# Mutational analysis of a nanobody against an M15 family metallopeptidase

Target, an M15 family metallopeptidase or one domain of it: MSLINEQAIFLRQMCNLIDYAEQHYATTGGELERTQAQHDANVKAGRSKATRSRHMDRCAIDLHFYQLNDGKFIEVTDKARLQNLGNYWKSLDPKNRWGGDWKNPFDPWHFERGVV

Starting nanobody: QVQLVESGGGLVQAGGSLRLSCAASGFLSSGSVTAWYRQAPGKEREWVAAISALDGSTKYADSVKGRFTISRDNAKNTVYLQMNSLKPEDTAVYYCYVADTPRYWGQGTQVTVSA

The site centred on two helical stretches of the target, around Asp19 to His24 and Asn84 to Leu92, and the loop carrying Pro94. The nanobody's CDR2 reached the first helix, CDR1 and CDR3 lay against the second, and framework residues covered its end and the loop. Residues are numbered sequentially along each chain, not by an antibody scheme.

All structures and outcomes were computed, not measured, with each effect judged by comparing modelled interfaces. Each step mutated the best design so far, called the reference.

## CDR2 and CDR3 across the two helices

The first step combined Asp55His and Tyr97Lys, and computed binding fell sharply. Binder Asp55 had hydrogen-bonded to target His24, while binder Tyr97 had bonded to the backbone of target Lys90 and rested against Ser91. The variant could not be placed reliably. A new positive charge near Lys90 may have been unfavourable, but neither mutation was isolated.

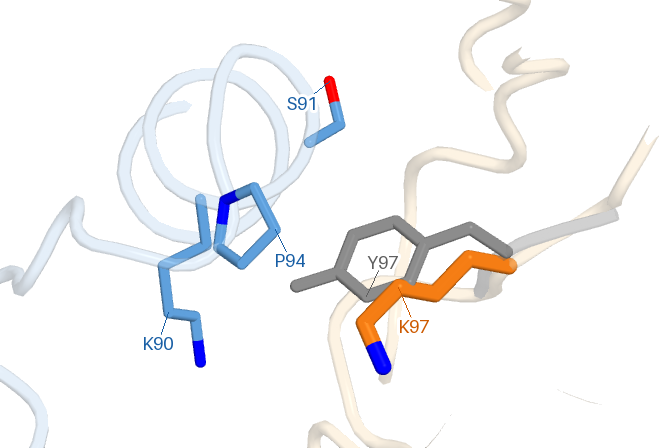
Tyr97Lys overlaid on the reference pose, with the old side chain in gray, the new one in orange and target Lys90, Ser91 and Pro94 in blue. Dashes in these pictures mark polar contacts in a single prediction; the text follows the consensus of the predictions, so the two can differ.

Lys59Tyr, Ala99Lys and Arg103Glu together gave a far poorer predicted binder. The mutations removed the lysine that paired with target Asp19, put a long side chain where alanine had fitted against the second helix, and reversed the charge of the arginine that bonded to the target backbone at Pro94 and Asn96. No dependable pose emerged, and any of the three could have been responsible.

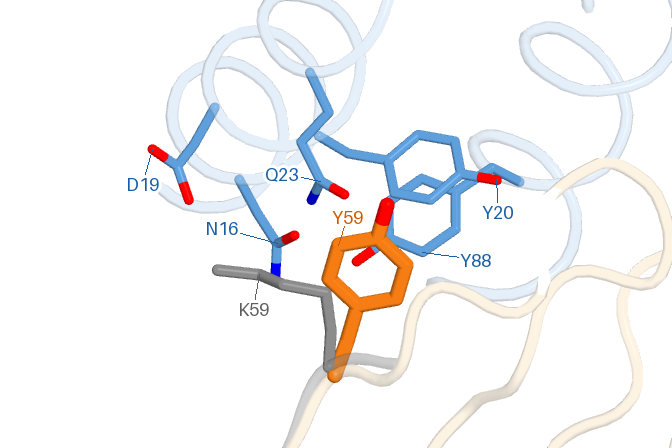
Lys59Tyr overlaid on the reference pose, near target Asp19, Tyr20 and Tyr88.

## CDR1 and the CDR2 contact with target His24

With Gly31Glu, the nanobody was predicted to bind more tightly. This CDR1 position kept its backbone hydrogen bonds to target Asn84 and Asn87, and the added side chain lay against Gln83 and Asn84, plausibly covering polar surface that glycine had left open. In CDR2, Ser52 gained a hydrogen bond to target Tyr20 as Ser57 lost its packing there. The variant became the reference.

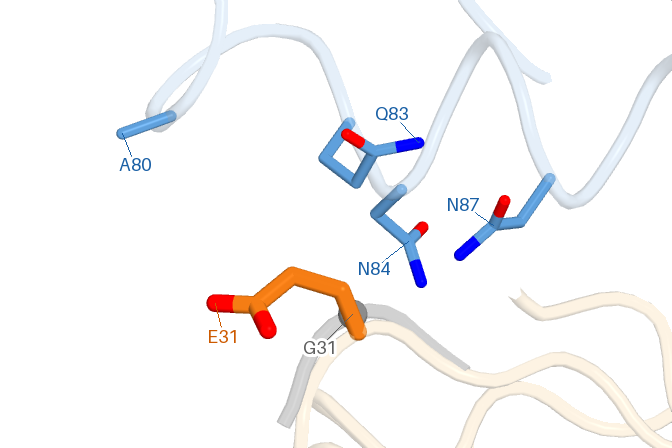
Gly31Glu beside target Gln83, Asn84 and Asn87.

Val33Thr came out far behind in the prediction. The CDR1 valine had sat against target Asn87, Tyr88 and Ser91. Threonine has a similar shape but trades a methyl group for a hydroxyl, which may have been costly to bury in this particular design, although no reliable pose was available to show it.

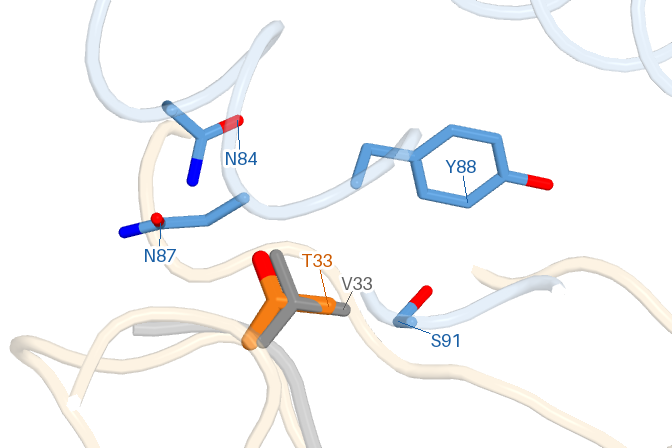
Val33Thr overlaid on the reference pose, facing target Asn87, Tyr88 and Ser91.

Computed binding also dropped steeply with Ser32Pro. The serine had only grazed target Asn84 and Asn87, so lost contacts explained little. Proline restricts the backbone and lacks an amide hydrogen, and it may have distorted CDR1 between two contacting residues. The variant's placement was uncertain.

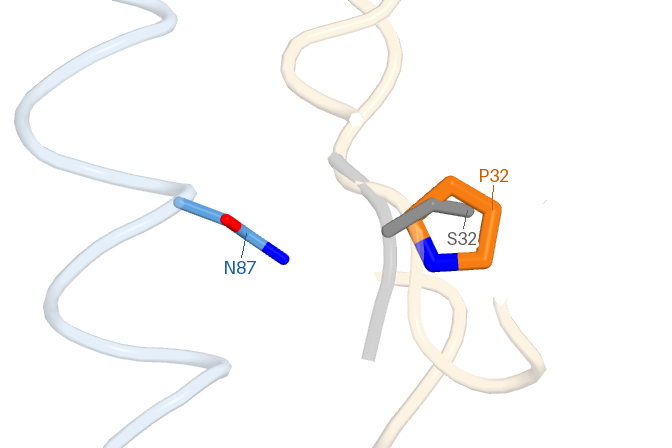
Ser32Pro overlaid on the reference pose, near target Asn87.

Asp55Ser was predicted to bind much more weakly. The aspartate's hydrogen bond to target His24 disappeared, and the shorter serine hardly reached His24 or Tyr20. Binder Ser57 regained its packing against Tyr20 without making up the loss. Together with the earlier histidine variant, this suggested that CDR2 benefited from a carboxylate facing His24.

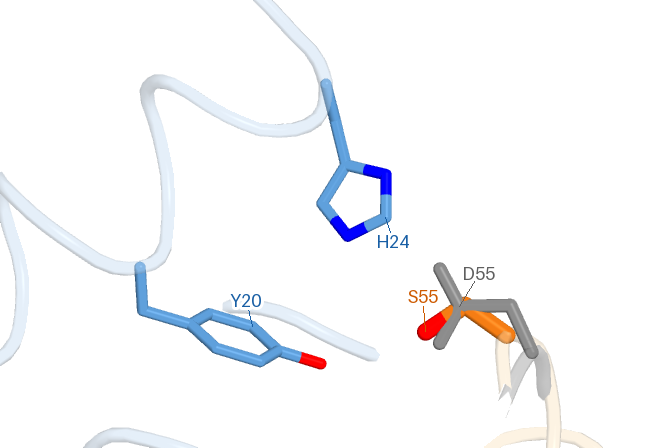
Asp55Ser opposite target Tyr20 and His24.

Ala35Thr made a far poorer predicted binder, with no trustworthy pose. The alanine, at the end of CDR1, had made only marginal contact with target Ser91. A branched side chain may have crowded either that spot or the nanobody's own fold.

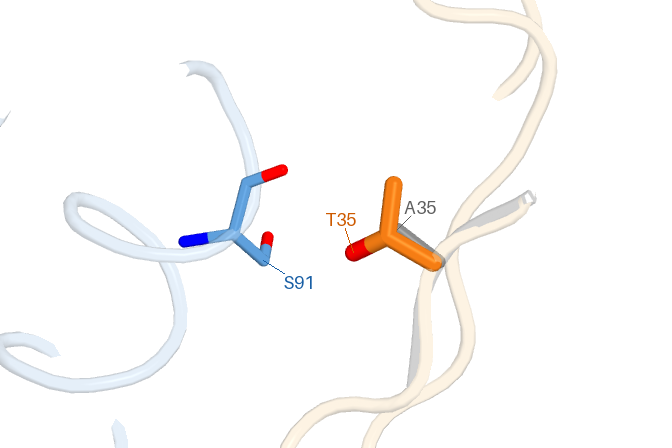
Ala35Thr overlaid on the reference pose, near target Ser91.

## CDR3 around target Lys90

Pairing Tyr97Asn with Arg103Lys sent computed binding far down. Both original residues had hydrogen-bonded to the target backbone, the tyrosine at Lys90 and the arginine at Pro94 and Asn96. Asparagine is much shorter than tyrosine, and lysine keeps arginine's charge without its broad array of hydrogen-bond donors. Either could have mattered, and the complex was too uncertain to distinguish them.

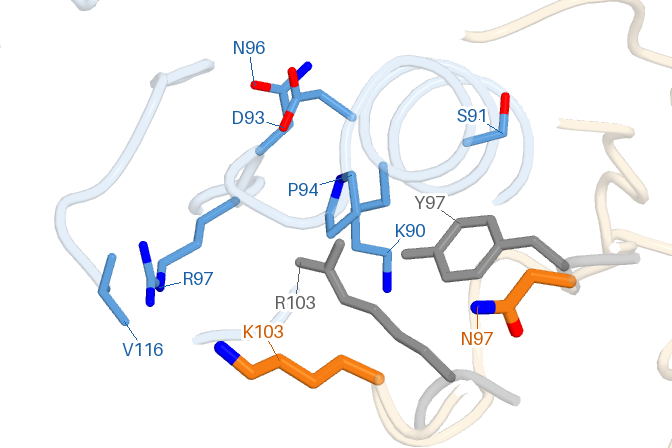
Tyr97Asn and Arg103Lys overlaid on the reference pose, with target Lys90, Ser91, Pro94 and Asn96.

Ala99Ser fell far behind the reference in the prediction. Alanine had nestled against target Asn87, Lys90 and Ser91. Serine kept the latter contacts and hydrogen-bonded to the Asn87 backbone, but binder Asp100 lost its backbone bond to Lys90. The new bond apparently did not repay the cost of burying a hydroxyl and disturbing the loop.

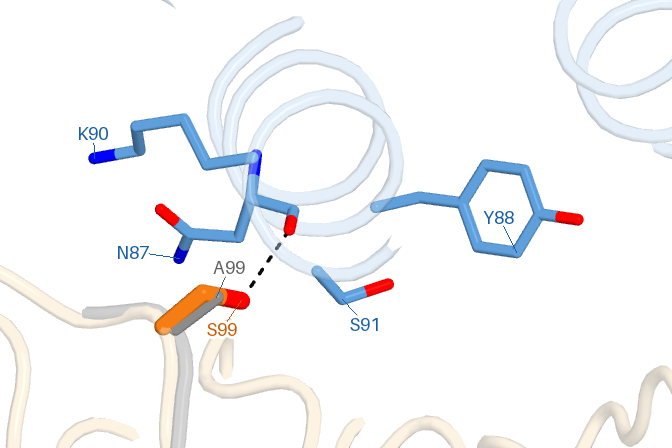
Ala99Ser against target Asn87, Lys90 and Ser91.

At the same position, Ala99Leu was also predicted to bind much more weakly. No credible pose was found, perhaps because leucine could not fit where alanine met the helix. The serine, leucine and earlier lysine variants together pointed to a space suited to a small, nonpolar side chain.

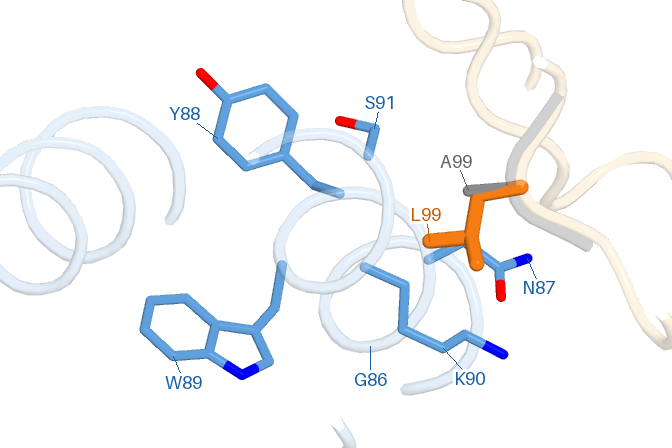
Ala99Leu overlaid on the reference pose, along target Gly86 to Ser91.

Tyr97Gln lowered computed binding, though less drastically. Glutamine merely brushed target Lys90 and Ser91, losing the tyrosine's hydrogen bond and packing. Binder Arg103 gained contacts with target Asp93 and Pro94, and binder Ser52 with target Tyr20, but these did not compensate. The rigid ring probably supplied both reach and contact surface.

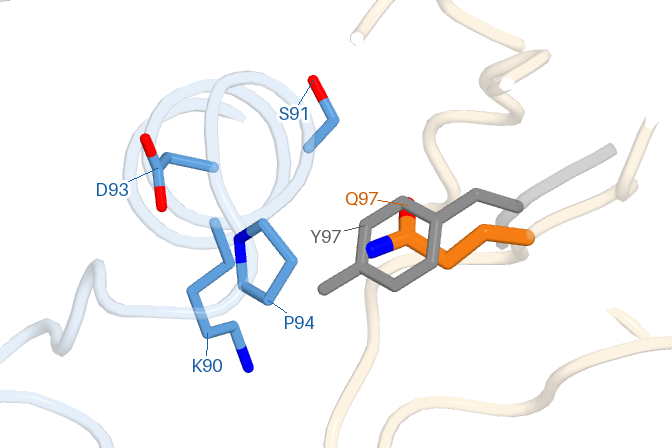
Tyr97Gln near target Lys90, Ser91, Asp93 and Pro94.

With Thr101Val, predicted binding was far weaker and the pose unresolved. The threonine had only skimmed the target's Gln83, Lys90 and Asp101, so its contacts did not explain the loss. Its hydroxyl may have helped to shape CDR3.

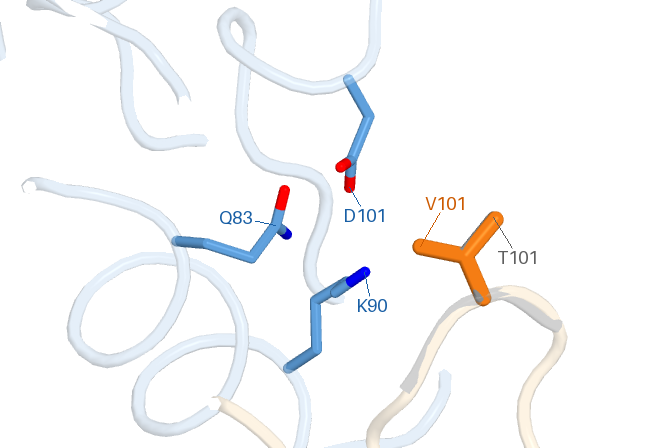
Thr101Val overlaid on the reference pose, near target Gln83, Lys90 and Asp101.

## CDR2 around target Tyr20

Ser52Asp and Ser57Tyr, introduced together, came out ahead in the prediction. Ser52 had hydrogen-bonded to target Tyr20 and Asn84, whereas aspartate bonded to Tyr20 and also packed against it. Position 57 exchanged a hydrogen bond to target Gln23 for packing against Tyr20, Gln23 and Tyr88, a partly aromatic patch that plausibly suited another ring. Binder Lys59 shifted its packing from target Tyr88 to Asn16, and binder Glu31 lost its backbone bond to Asn84. Both mutations joined Glu31 in the new reference, although their separate shares were unknown.

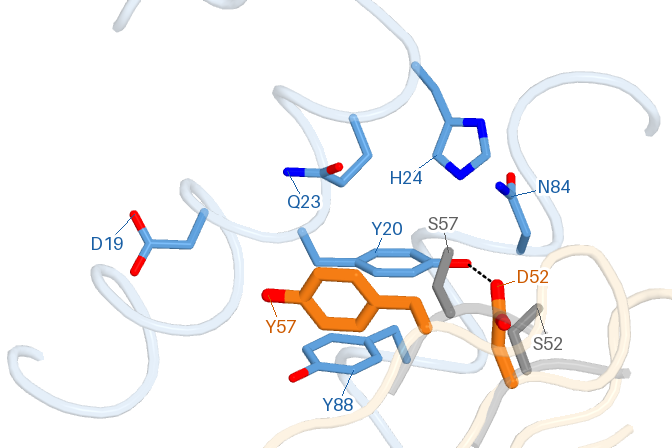
Ser52Asp and Ser57Tyr with target Tyr20, Gln23, Asn84 and Tyr88.

## The three loops and the margins of the site

Ser32Glu left computed binding about the same and was not kept. Like serine, glutamate scarcely met target Asn87. This supported the idea that the earlier proline had acted through the CDR1 backbone.

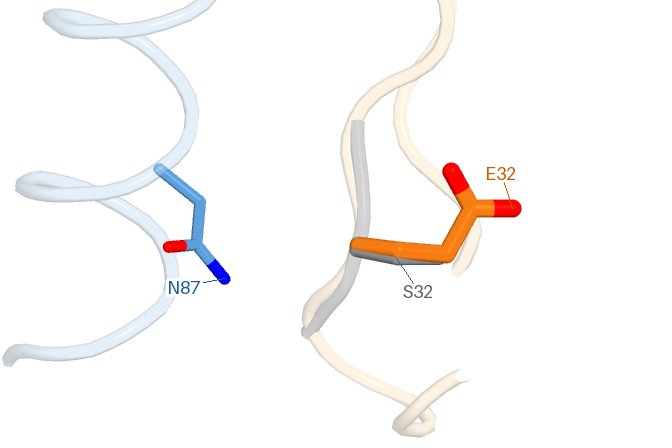
Ser32Glu beside target Asn87.

The combination of Asp52Ser, Asp100Gln and Arg103Leu was a far poorer predicted binder. Leucine still lay against target Lys90 but could not reproduce arginine's hydrogen bonds to Pro94 and Asn96. Ser52 kept the bond to target Tyr20 without the packing, and position 100 stayed peripheral. Although binder Asp55 gained packing against target His24, binder Lys59 lost its Asn16 contact and its salt bridge to Asp19. The losses thus spanned CDR2 and CDR3.

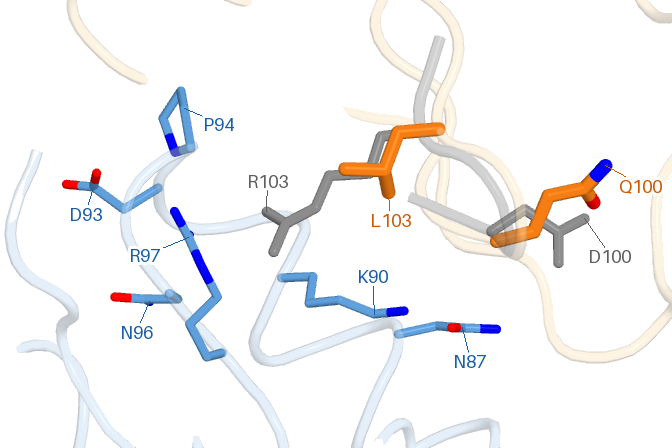
Arg103Leu and Asp100Gln near target Asn87, Lys90, Pro94 and Asn96.

Computed binding went down sharply when Asp52Ser was combined with Asp100Ser. The nanobody shifted, and neither serine held a lasting contact, whereas Asp52 had engaged target Tyr20 and Asp100 had grazed Asn87 and Lys90. Binder Glu31 lost its packing against target Asn84, and Lys59 again parted from target Asn16 and Asp19. That recurrence hinted that Asp52 helped to position CDR2, although position 100 had changed both times.

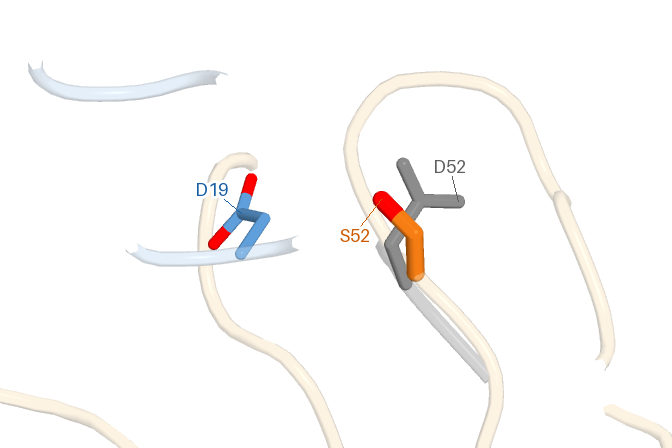
Asp52Ser with target Asp19, the earlier binder overlaid on the new pose.

Ser32Glu, Asp100Gly and Thr101Ala together were predicted to bind much more weakly. The contacts gave no clear reason: positions 32 and 101 remained marginal, and Gly100 even gained a backbone hydrogen bond to target Lys90. Since Ser32Glu alone had been neutral, a more flexible CDR3 was one possible cause.

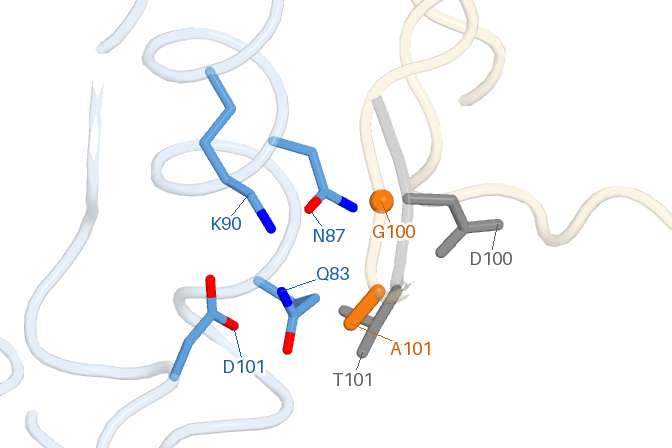
Asp100Gly and Thr101Ala near target Gln83, Asn87, Lys90 and Asp101.

Glu31Lys, Val33Thr and Pro102Glu together raised computed binding and were carried forward. Lys31 gave up packing against target Gln83 but hydrogen-bonded to the Ala80 backbone, keeping the Asn84 and Asn87 contacts. Thr33 lay against target Tyr88 and Ser91 but no longer Asn87, which gained a hydrogen bond from binder Asp100. Binder Leu54 added contact with target His24, while position 102 had no stable partner before or after. Val33Thr alone had been strongly unfavourable in an earlier reference, so its effect appeared to depend on context, and no single mutation could be credited.

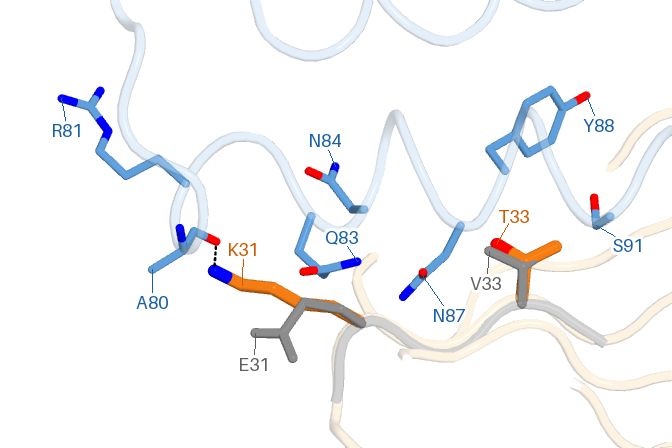
Glu31Lys and Val33Thr along target Ala80, Asn84, Asn87, Tyr88 and Ser91.

## The interface as a whole

The best design carried Gly31Lys, Val33Thr, Ser52Asp, Ser57Tyr and Pro102Glu. It was a far better predicted binder than the starting nanobody, with a confidently modelled interface.

Final sequence: QVQLVESGGGLVQAGGSLRLSCAASGFLSSKSTTAWYRQAPGKEREWVAAIDALDGYTKYADSVKGRFTISRDNAKNTVYLQMNSLKPEDTAVYYCYVADTERYWGQGTQVTVSA

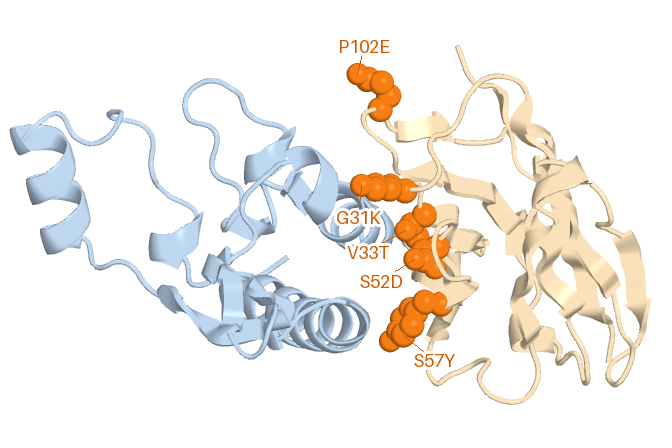
The final complex, with the target in pale blue, the binder in pale orange and side chains that differ from the start as orange spheres.

On the target's first helix, the predictions favoured binder aspartates at 52 and 55, facing Tyr20 and His24, an aromatic residue at 57, and a lysine at 59 to pair with Asp19. Along the second helix, they favoured a long polar side chain at binder position 31, where either charge appeared in an improved design, along with tyrosine at 97 and alanine at 35 and 99. Binder Arg103 secured the target backbone at Pro94 and Asn96. The framework aromatics Tyr37, Trp47 and Trp105 covered target Ser91 to Pro94 but were never varied.

The predictions argued against enlarging binder positions 35 or 99, burying a hydroxyl at 99, shortening the hydrogen-bonding side chains at 55, 97 or 103, and placing proline at 32. They also favoured keeping Asp100 and Thr101 in CDR3, and supported threonine at 33 only alongside the other mutations of the final design.